Engineer: The target is an ArnR1-like winged helix-turn-helix domain-containing protein from the TACK group.

Target sequence: MTQKRSRLEIYLDVLRAIRKGVNKPTRIMYKTNLSWKPLQEILESMTSQEIIKKIEVNKRKKYVITEKGLNVLRYFEEMMELINIEH

Starting nanobody, numbered sequentially along the chain: QVQLQESGGGLVAAGGSLRLSCAASGNIFTIFATGWYRQAPGKERELVASIIVRDKTNYADSVKGRFTISRDNAKNTVYLAMASLKPEDTAVYYCAAVDLLIAFENPGSGNLIAYWGQGTQVTVSS

A model of the two together, with the target as the first chain:
């Protein structure tokens, strides 16, 4: 009876993986159970919003979370906590 | 950047049923919550039902037990199933969405709604 993840849940799963140091696209795919195209769309969105930063190490691209990305995750958890208190 | 398109409105007899759909497109990765609002002539727009991440729902007292909000994540569509319709349910129904990043960037805002649809008319005849 498990529903598919929402777009936001998938987005946050990717961001959490990157926060934990999973920084290569192929490893992010595995950790988050995503195919290539959906992952690329999420990474491009996150990069354009400065949630993550693309860096190049030995001519390979890797992703790291920014301070904004960390704050967005914290903000999400705070919102969920507030909603649960009000119920 | 996000478009919300409502459909499914129309004329229905009292006691009848309708299902409204709200299809989301565009840069929808950070939509946190989707809700249905309605506005009857001469009245303020009011929240009818909402659904947030992890499928937590909320309903106005006037529709509890009659309306059901649900989400199909594969289709990026939120539904409002309306049963036991009454003439007082007659209104324009609007889909609205809250975006996590826009909310994050506008702390202290009293209005969290980032996007509105164009609305769909529901008319319940007596």

All structures and outcomes here are predictions, with no measured affinities behind them.

How does the nanobody fare with p.Thr30Ser + p.Val53Phe?

Analyst: It ranks lower than the start, which remains the running best. In CDR1, Thr30 rests against target Tyr11, whereas serine only grazes target Leu8. In CDR2, Phe53 keeps valine's contacts with target Glu9, Phe76 and Met80 and adds Leu8. Either the lost threonine packing or the ring's bulk could be responsible.

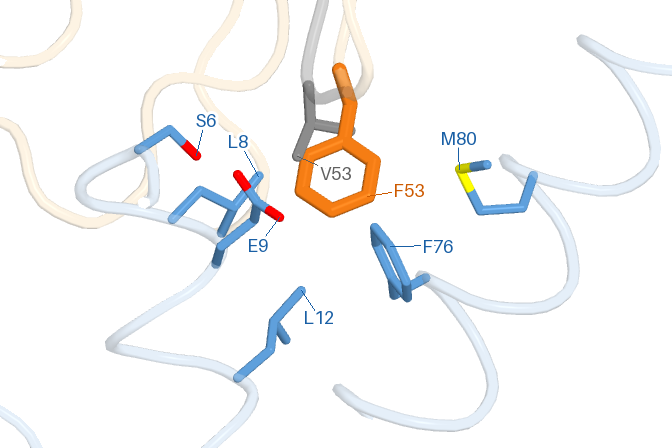
The p.Val53Phe site near target Leu8, Glu9, Phe76 and Met80, with the old side chain gray, the new one orange and target residues blue. Here and below, any dashes link polar atoms that lie close in one sampled model; the text goes by what most predictions agree on, which may be fewer bonds.

Engineer: What about p.Phe32Leu + p.Leu100Pro?

Analyst: This candidate ranks far lower, with no reliable placement on the target. Beforehand, CDR1's Phe32 contacts target Leu8, Phe76, Met79, Met80 and Ile83, while CDR3's Leu100 meets target Tyr75 and Phe76. Proline may distort CDR3, but both mutations alter the same hydrophobic patch.

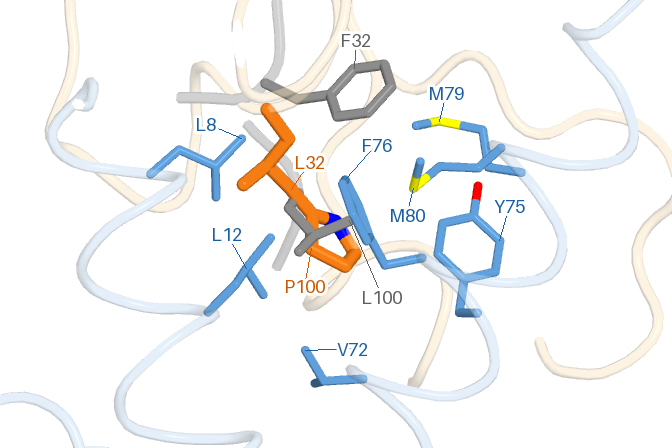
The p.Phe32Leu + p.Leu100Pro sites with target Leu8, Tyr75, Phe76 and Met79.

Engineer: And p.Thr30Leu + p.Val53Ser?

Analyst: It ranks lower. Leu30 keeps target Tyr11 and also reaches Phe76, but Ser53 loses target Glu9 and Phe76, retaining only Met80. A small polar side chain probably covers this largely nonpolar spot less well than valine.

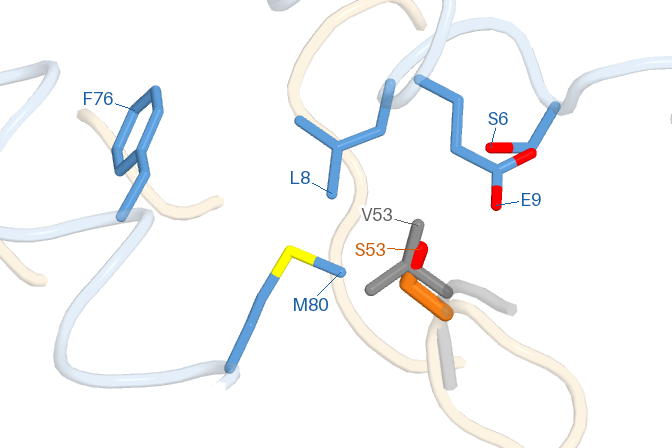
The p.Val53Ser site beside target Glu9, Phe76 and Met80.

Engineer: How does p.Lys56Arg + p.Phe104Tyr compare?

Analyst: It ranks higher and becomes the running best. In CDR2, Arg56 keeps lysine's hydrogen bond to target Asn84, though not its packing against Ile83. In CDR3, Tyr104 stays against target Asn71, Val72 and Tyr75 but leaves Lys68. Binder Asn27 gains a hydrogen bond to target Ser45. Both mutations conserve the chemistry, and the contacts don't reveal which helps.

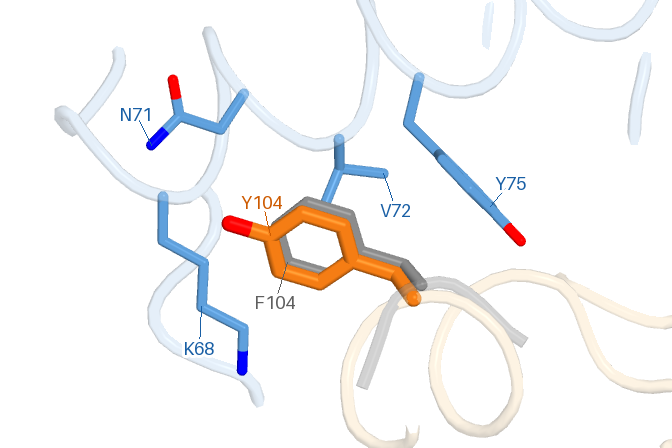
The p.Phe104Tyr site with target Lys68, Asn71, Val72 and Tyr75.

Engineer: Building on that, what does p.Leu100Ile + p.Glu105Gln do?

Analyst: The candidate ranks lower. CDR3's Glu105 forms a salt bridge with target Lys68, which neutral glutamine merely brushes. Ile100 keeps target Tyr75 and Phe76, exchanging Val72 for Leu8 and Met79. Losing the charge pair is a plausible cost, though isoleucine's branching may also matter.

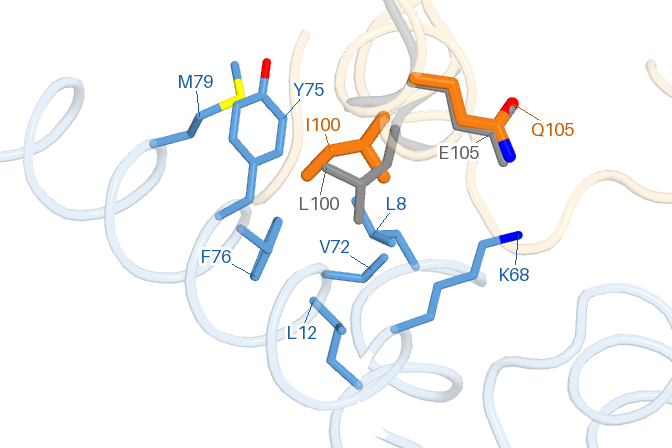
The p.Leu100Ile + p.Glu105Gln sites with target Lys68, Val72, Tyr75 and Phe76.

Engineer: What happens with p.Val53Leu + p.Arg56Thr?

Analyst: That pair ranks lower. Leu53 holds target Glu9 and Phe76 but loses Met80. Thr56 makes no lasting contact, probably being too short to replace arginine's hydrogen bond to target Asn84. Binder Asn76 also loses its bond to target Arg7.

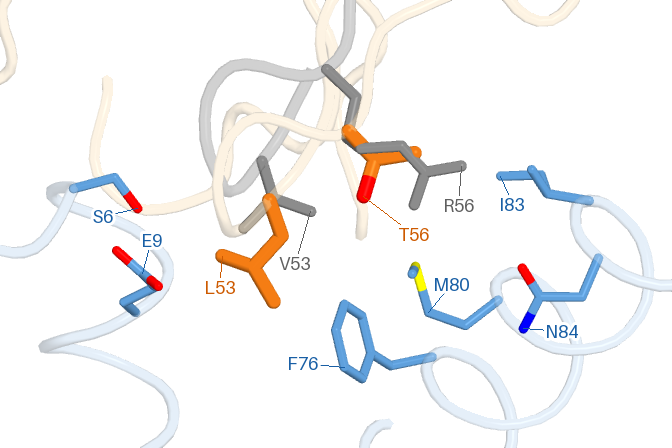
The p.Val53Leu + p.Arg56Thr sites with target Glu9, Phe76, Met80 and Asn84.

Engineer: And p.Phe32Asp + p.Leu100Ile?

Analyst: It ranks far lower, and no dependable complex emerges. Ile100 appeared earlier with a milder drop, so suspicion falls on Asp32. It would put a charge where phenylalanine lies against target Leu8, Phe76, Met79 and Met80, whose side chains cannot compensate for it.

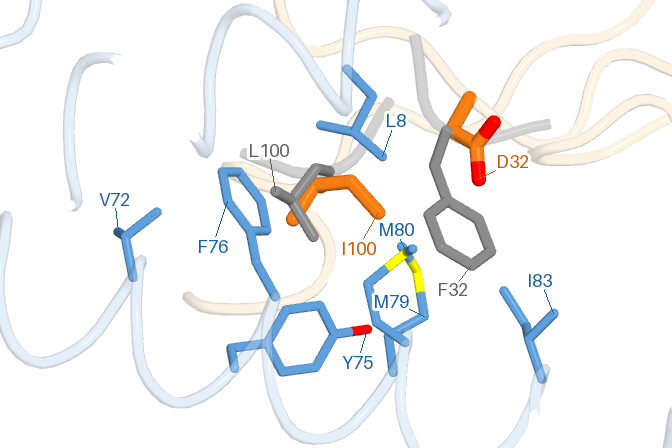
The p.Phe32Asp + p.Leu100Ile sites among target Leu8, Phe76, Met79 and Met80.

Engineer: Where does p.Ile31Ala + p.Arg56His land?

Analyst: Far lower than the running best, with its binding position unresolved. Histidine may fall short of target Asn84, arginine's partner. CDR1's Ile31 only skims target Leu8, so any cost of alanine might come through loop shape.

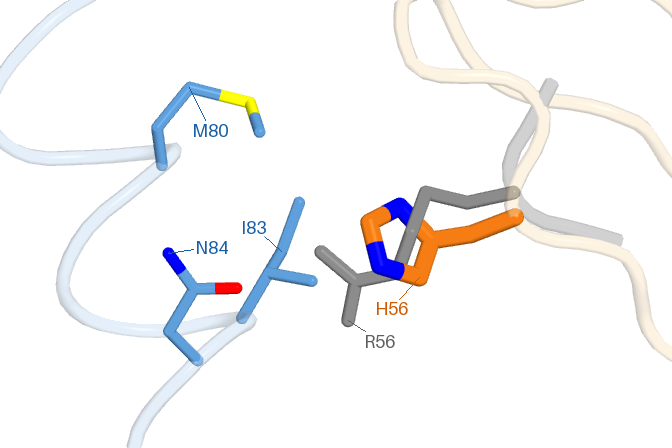
The p.Arg56His site, with the variant overlaid on the earlier design's pose, near target Met80, Ile83 and Asn84.

Engineer: What about p.Phe29Leu + p.Phe32Leu?

Analyst: This ranks higher, and both mutations carry forward. In CDR1, Leu29 keeps target Tyr11 and Ile42, gives up Glu41 and Ser45, and regains a backbone hydrogen bond with target Leu8 seen in the start. Leu32 retains target Leu8, Phe76 and Met79 but drops Met80. Smaller hydrophobic side chains may settle more easily here. Since Leu32 is tolerated, Pro100 looks the likelier cause of their earlier joint drop.

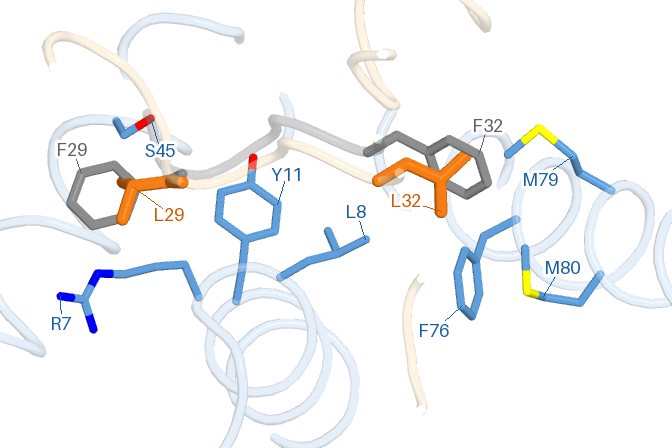
The p.Phe29Leu + p.Phe32Leu sites with target Leu8, Tyr11, Phe76 and Met79.

Engineer: How does p.Leu29Phe + p.Leu101Phe fare?

Analyst: It ranks lower. Phe29 keeps the backbone bond and adds target Arg7 and Glu41. In CDR3, Phe101 extends leucine's contacts with target Gln49 and Val72 to Tyr11 and Ile51. However, binder Thr30 loses target Leu8, and binder Asn76 its bond to target Arg7, so the rings may displace other parts of the interface.

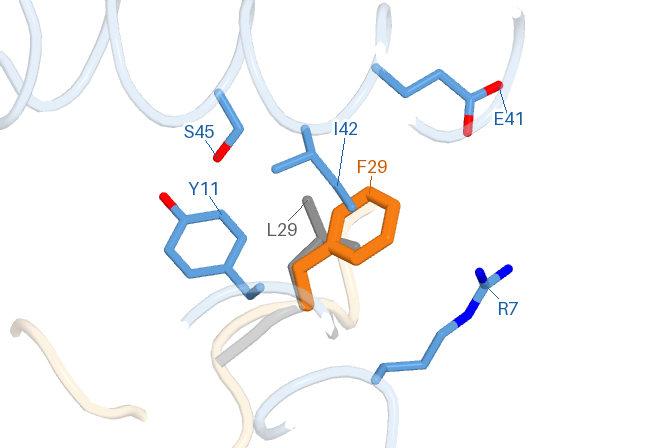
The p.Leu29Phe site beside target Arg7, Tyr11, Glu41 and Ile42.

Engineer: And p.Arg56Ile + p.Tyr104Val?

Analyst: This one also ranks lower. Ile56 leans on target Ile83, but its side chain cannot hydrogen-bond to Asn84. Tyr104 spans target Lys68, Asn71, Val72 and Tyr75 in the running best, while valine reaches only Val72 and Tyr75. Either loss could matter.

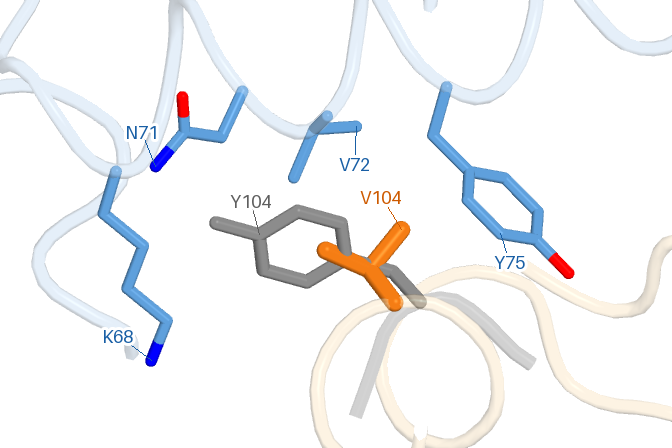
The p.Tyr104Val site with target Lys68, Asn71, Val72 and Tyr75.

Engineer: What comes of p.Thr30Gln + p.Arg56Ser?

Analyst: The candidate ranks far lower. Gln30 keeps target Tyr11 but loses Leu8, and Ser56 gives up the bond to target Asn84 for a faint touch on Ile83. Binder Asn76 again loses target Arg7. Weakening both loops together may explain the size of the drop.

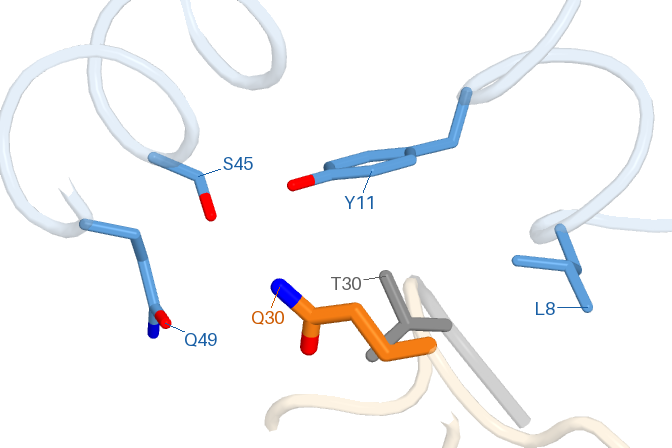
The p.Thr30Gln site near target Leu8, Tyr11, Ser45 and Gln49.

Engineer: How about p.Ile31Arg + p.Arg54Ile?

Analyst: It ranks far lower, without a trustworthy docked arrangement. Ile54 removes a CDR2 positive charge near target Arg16, which should ease repulsion. But Arg31 introduces a long, charged side chain near target Leu8 and might disrupt CDR1. The contacts can't settle the cause.

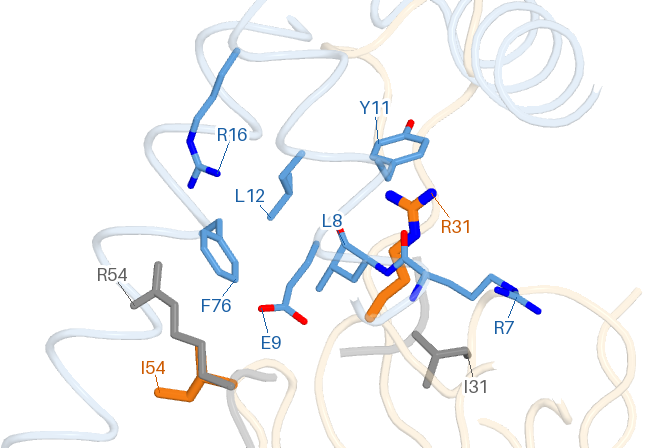
The p.Ile31Arg + p.Arg54Ile variant overlaid on the earlier design's pose, with target Leu8, Glu9 and Arg16.

Engineer: And p.Arg54Gly + p.Tyr104Ala?

Analyst: That ranks lower. Gly54 removes the charge near target Arg16 and just grazes Glu9. Ala104 loses target Lys68 and Asn71, as valine did, suggesting that the missing ring outweighs any relief from repulsion.

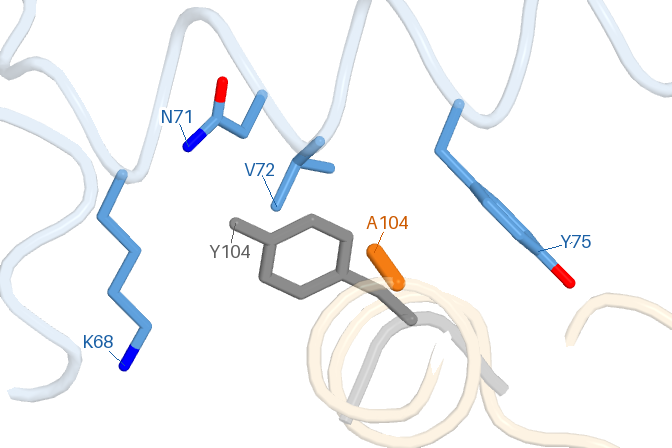
The p.Tyr104Ala site with target Lys68, Asn71, Val72 and Tyr75.

Engineer: What does p.Leu29Ile + p.Leu101Ser give?

Analyst: A candidate that ranks far lower and has an uncertain placement. Ile29 branches next to the backbone, possibly disturbing the hydrogen bond with target Leu8. Ser101 removes the nonpolar bulk that meets target Gln49 and Val72. Their effects can't be separated.

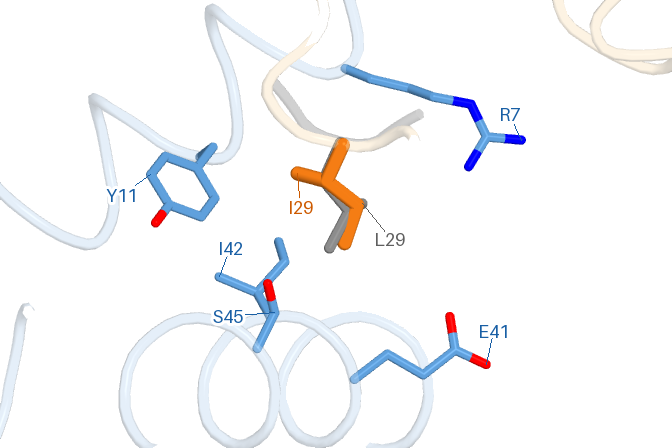
The p.Leu29Ile site beside target Tyr11, Glu41 and Ile42.

Engineer: How does p.Leu100Val + p.Tyr104Val compare?

Analyst: It too ranks far lower, with no convincing bound geometry. Both original side chains lie against target Val72 and Tyr75, so shortening them together probably undermines CDR3's hold on that helix.

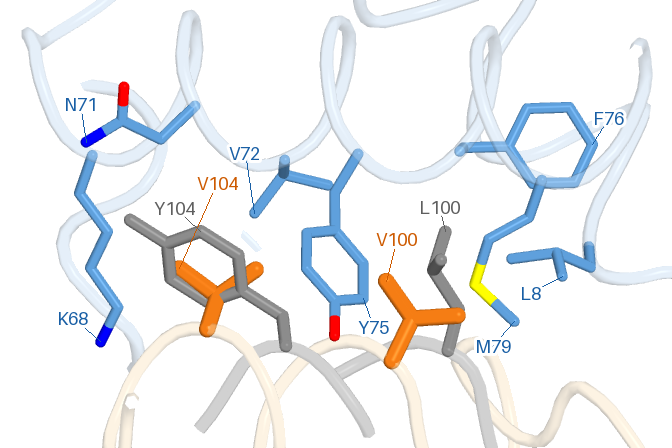
The p.Leu100Val + p.Tyr104Val sites with target Asn71, Val72, Tyr75 and Phe76.

Engineer: And p.Arg54Gly + p.Pro107Arg?

Analyst: This pair ranks higher and becomes the running best. Gly54 again removes the like charge near target Arg16. In CDR3, Pro107 has no persistent contact, whereas arginine lies against target Tyr75, an aromatic partner suited to its flat, charged end. Binder Arg56 also gains target His87, and binder Asn73 bonds to the backbone of target Lys4. Either mutation, or both, may contribute.

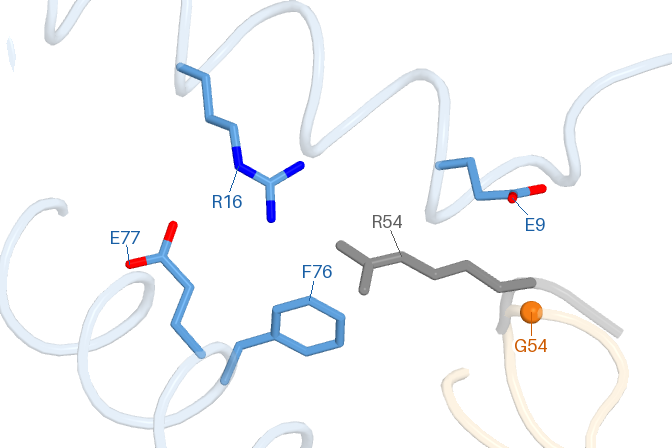
The p.Arg54Gly site near target Glu9, Arg16, Phe76 and Glu77.

Engineer: Which design is best overall?

Analyst: That one, which ranks far higher than the start and has a confidently predicted interface. It carries p.Phe29Leu + p.Phe32Leu + p.Arg54Gly + p.Lys56Arg + p.Phe104Tyr + p.Pro107Arg.

Final sequence: QVQLQESGGGLVAAGGSLRLSCAASGNILTILATGWYRQAPGKERELVASIIVGDRTNYADSVKGRFTISRDNAKNTVYLAMASLKPEDTAVYYCAAVDLLIAYENRGSGNLIAYWGQGTQVTVSS

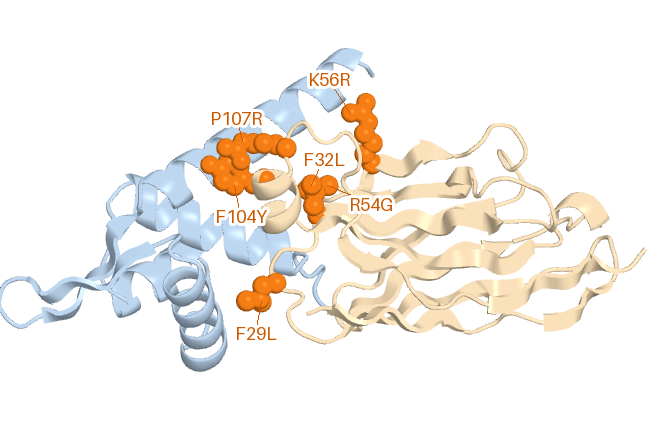
The whole final complex, with the target pale blue, the binder pale orange and side chains that differ from the start as orange spheres.

Engineer: What does this target want from a binder?

Analyst: The predictions favor well-fitted hydrophobic side chains over target Leu8, Tyr11, Ile42, Val72, Tyr75, Phe76 and Met79. The binder supplies leucines at 29, 32, 100 and 101, compact Thr30 and Val53, and aromatic Tyr104, with Arg107 also against target Tyr75.

Around that core, they favor binder Arg56 reaching target Asn84, and backbone hydrogen bonds from binder Leu29 to target Leu8 and binder Ala103 to target Tyr75. Framework Asn73 and Asn76 bond to target Lys4 and Arg7, respectively. Keeping binder Ile31 and Glu105 looks prudent, and Gly54 avoids a positive charge near target Arg16.

Because the mutations come in pairs, individual preferences are inferences. Still, the predictions disfavor charge at binder positions 31 and 32, proline or beta-branching at 100, shorter side chains at 56 and 104, and serine at 30, 53 or 101. They also give no general reward for bulk: candidates with phenylalanine introduced at 29, 53 or 101 touch more of the target there yet rank lower.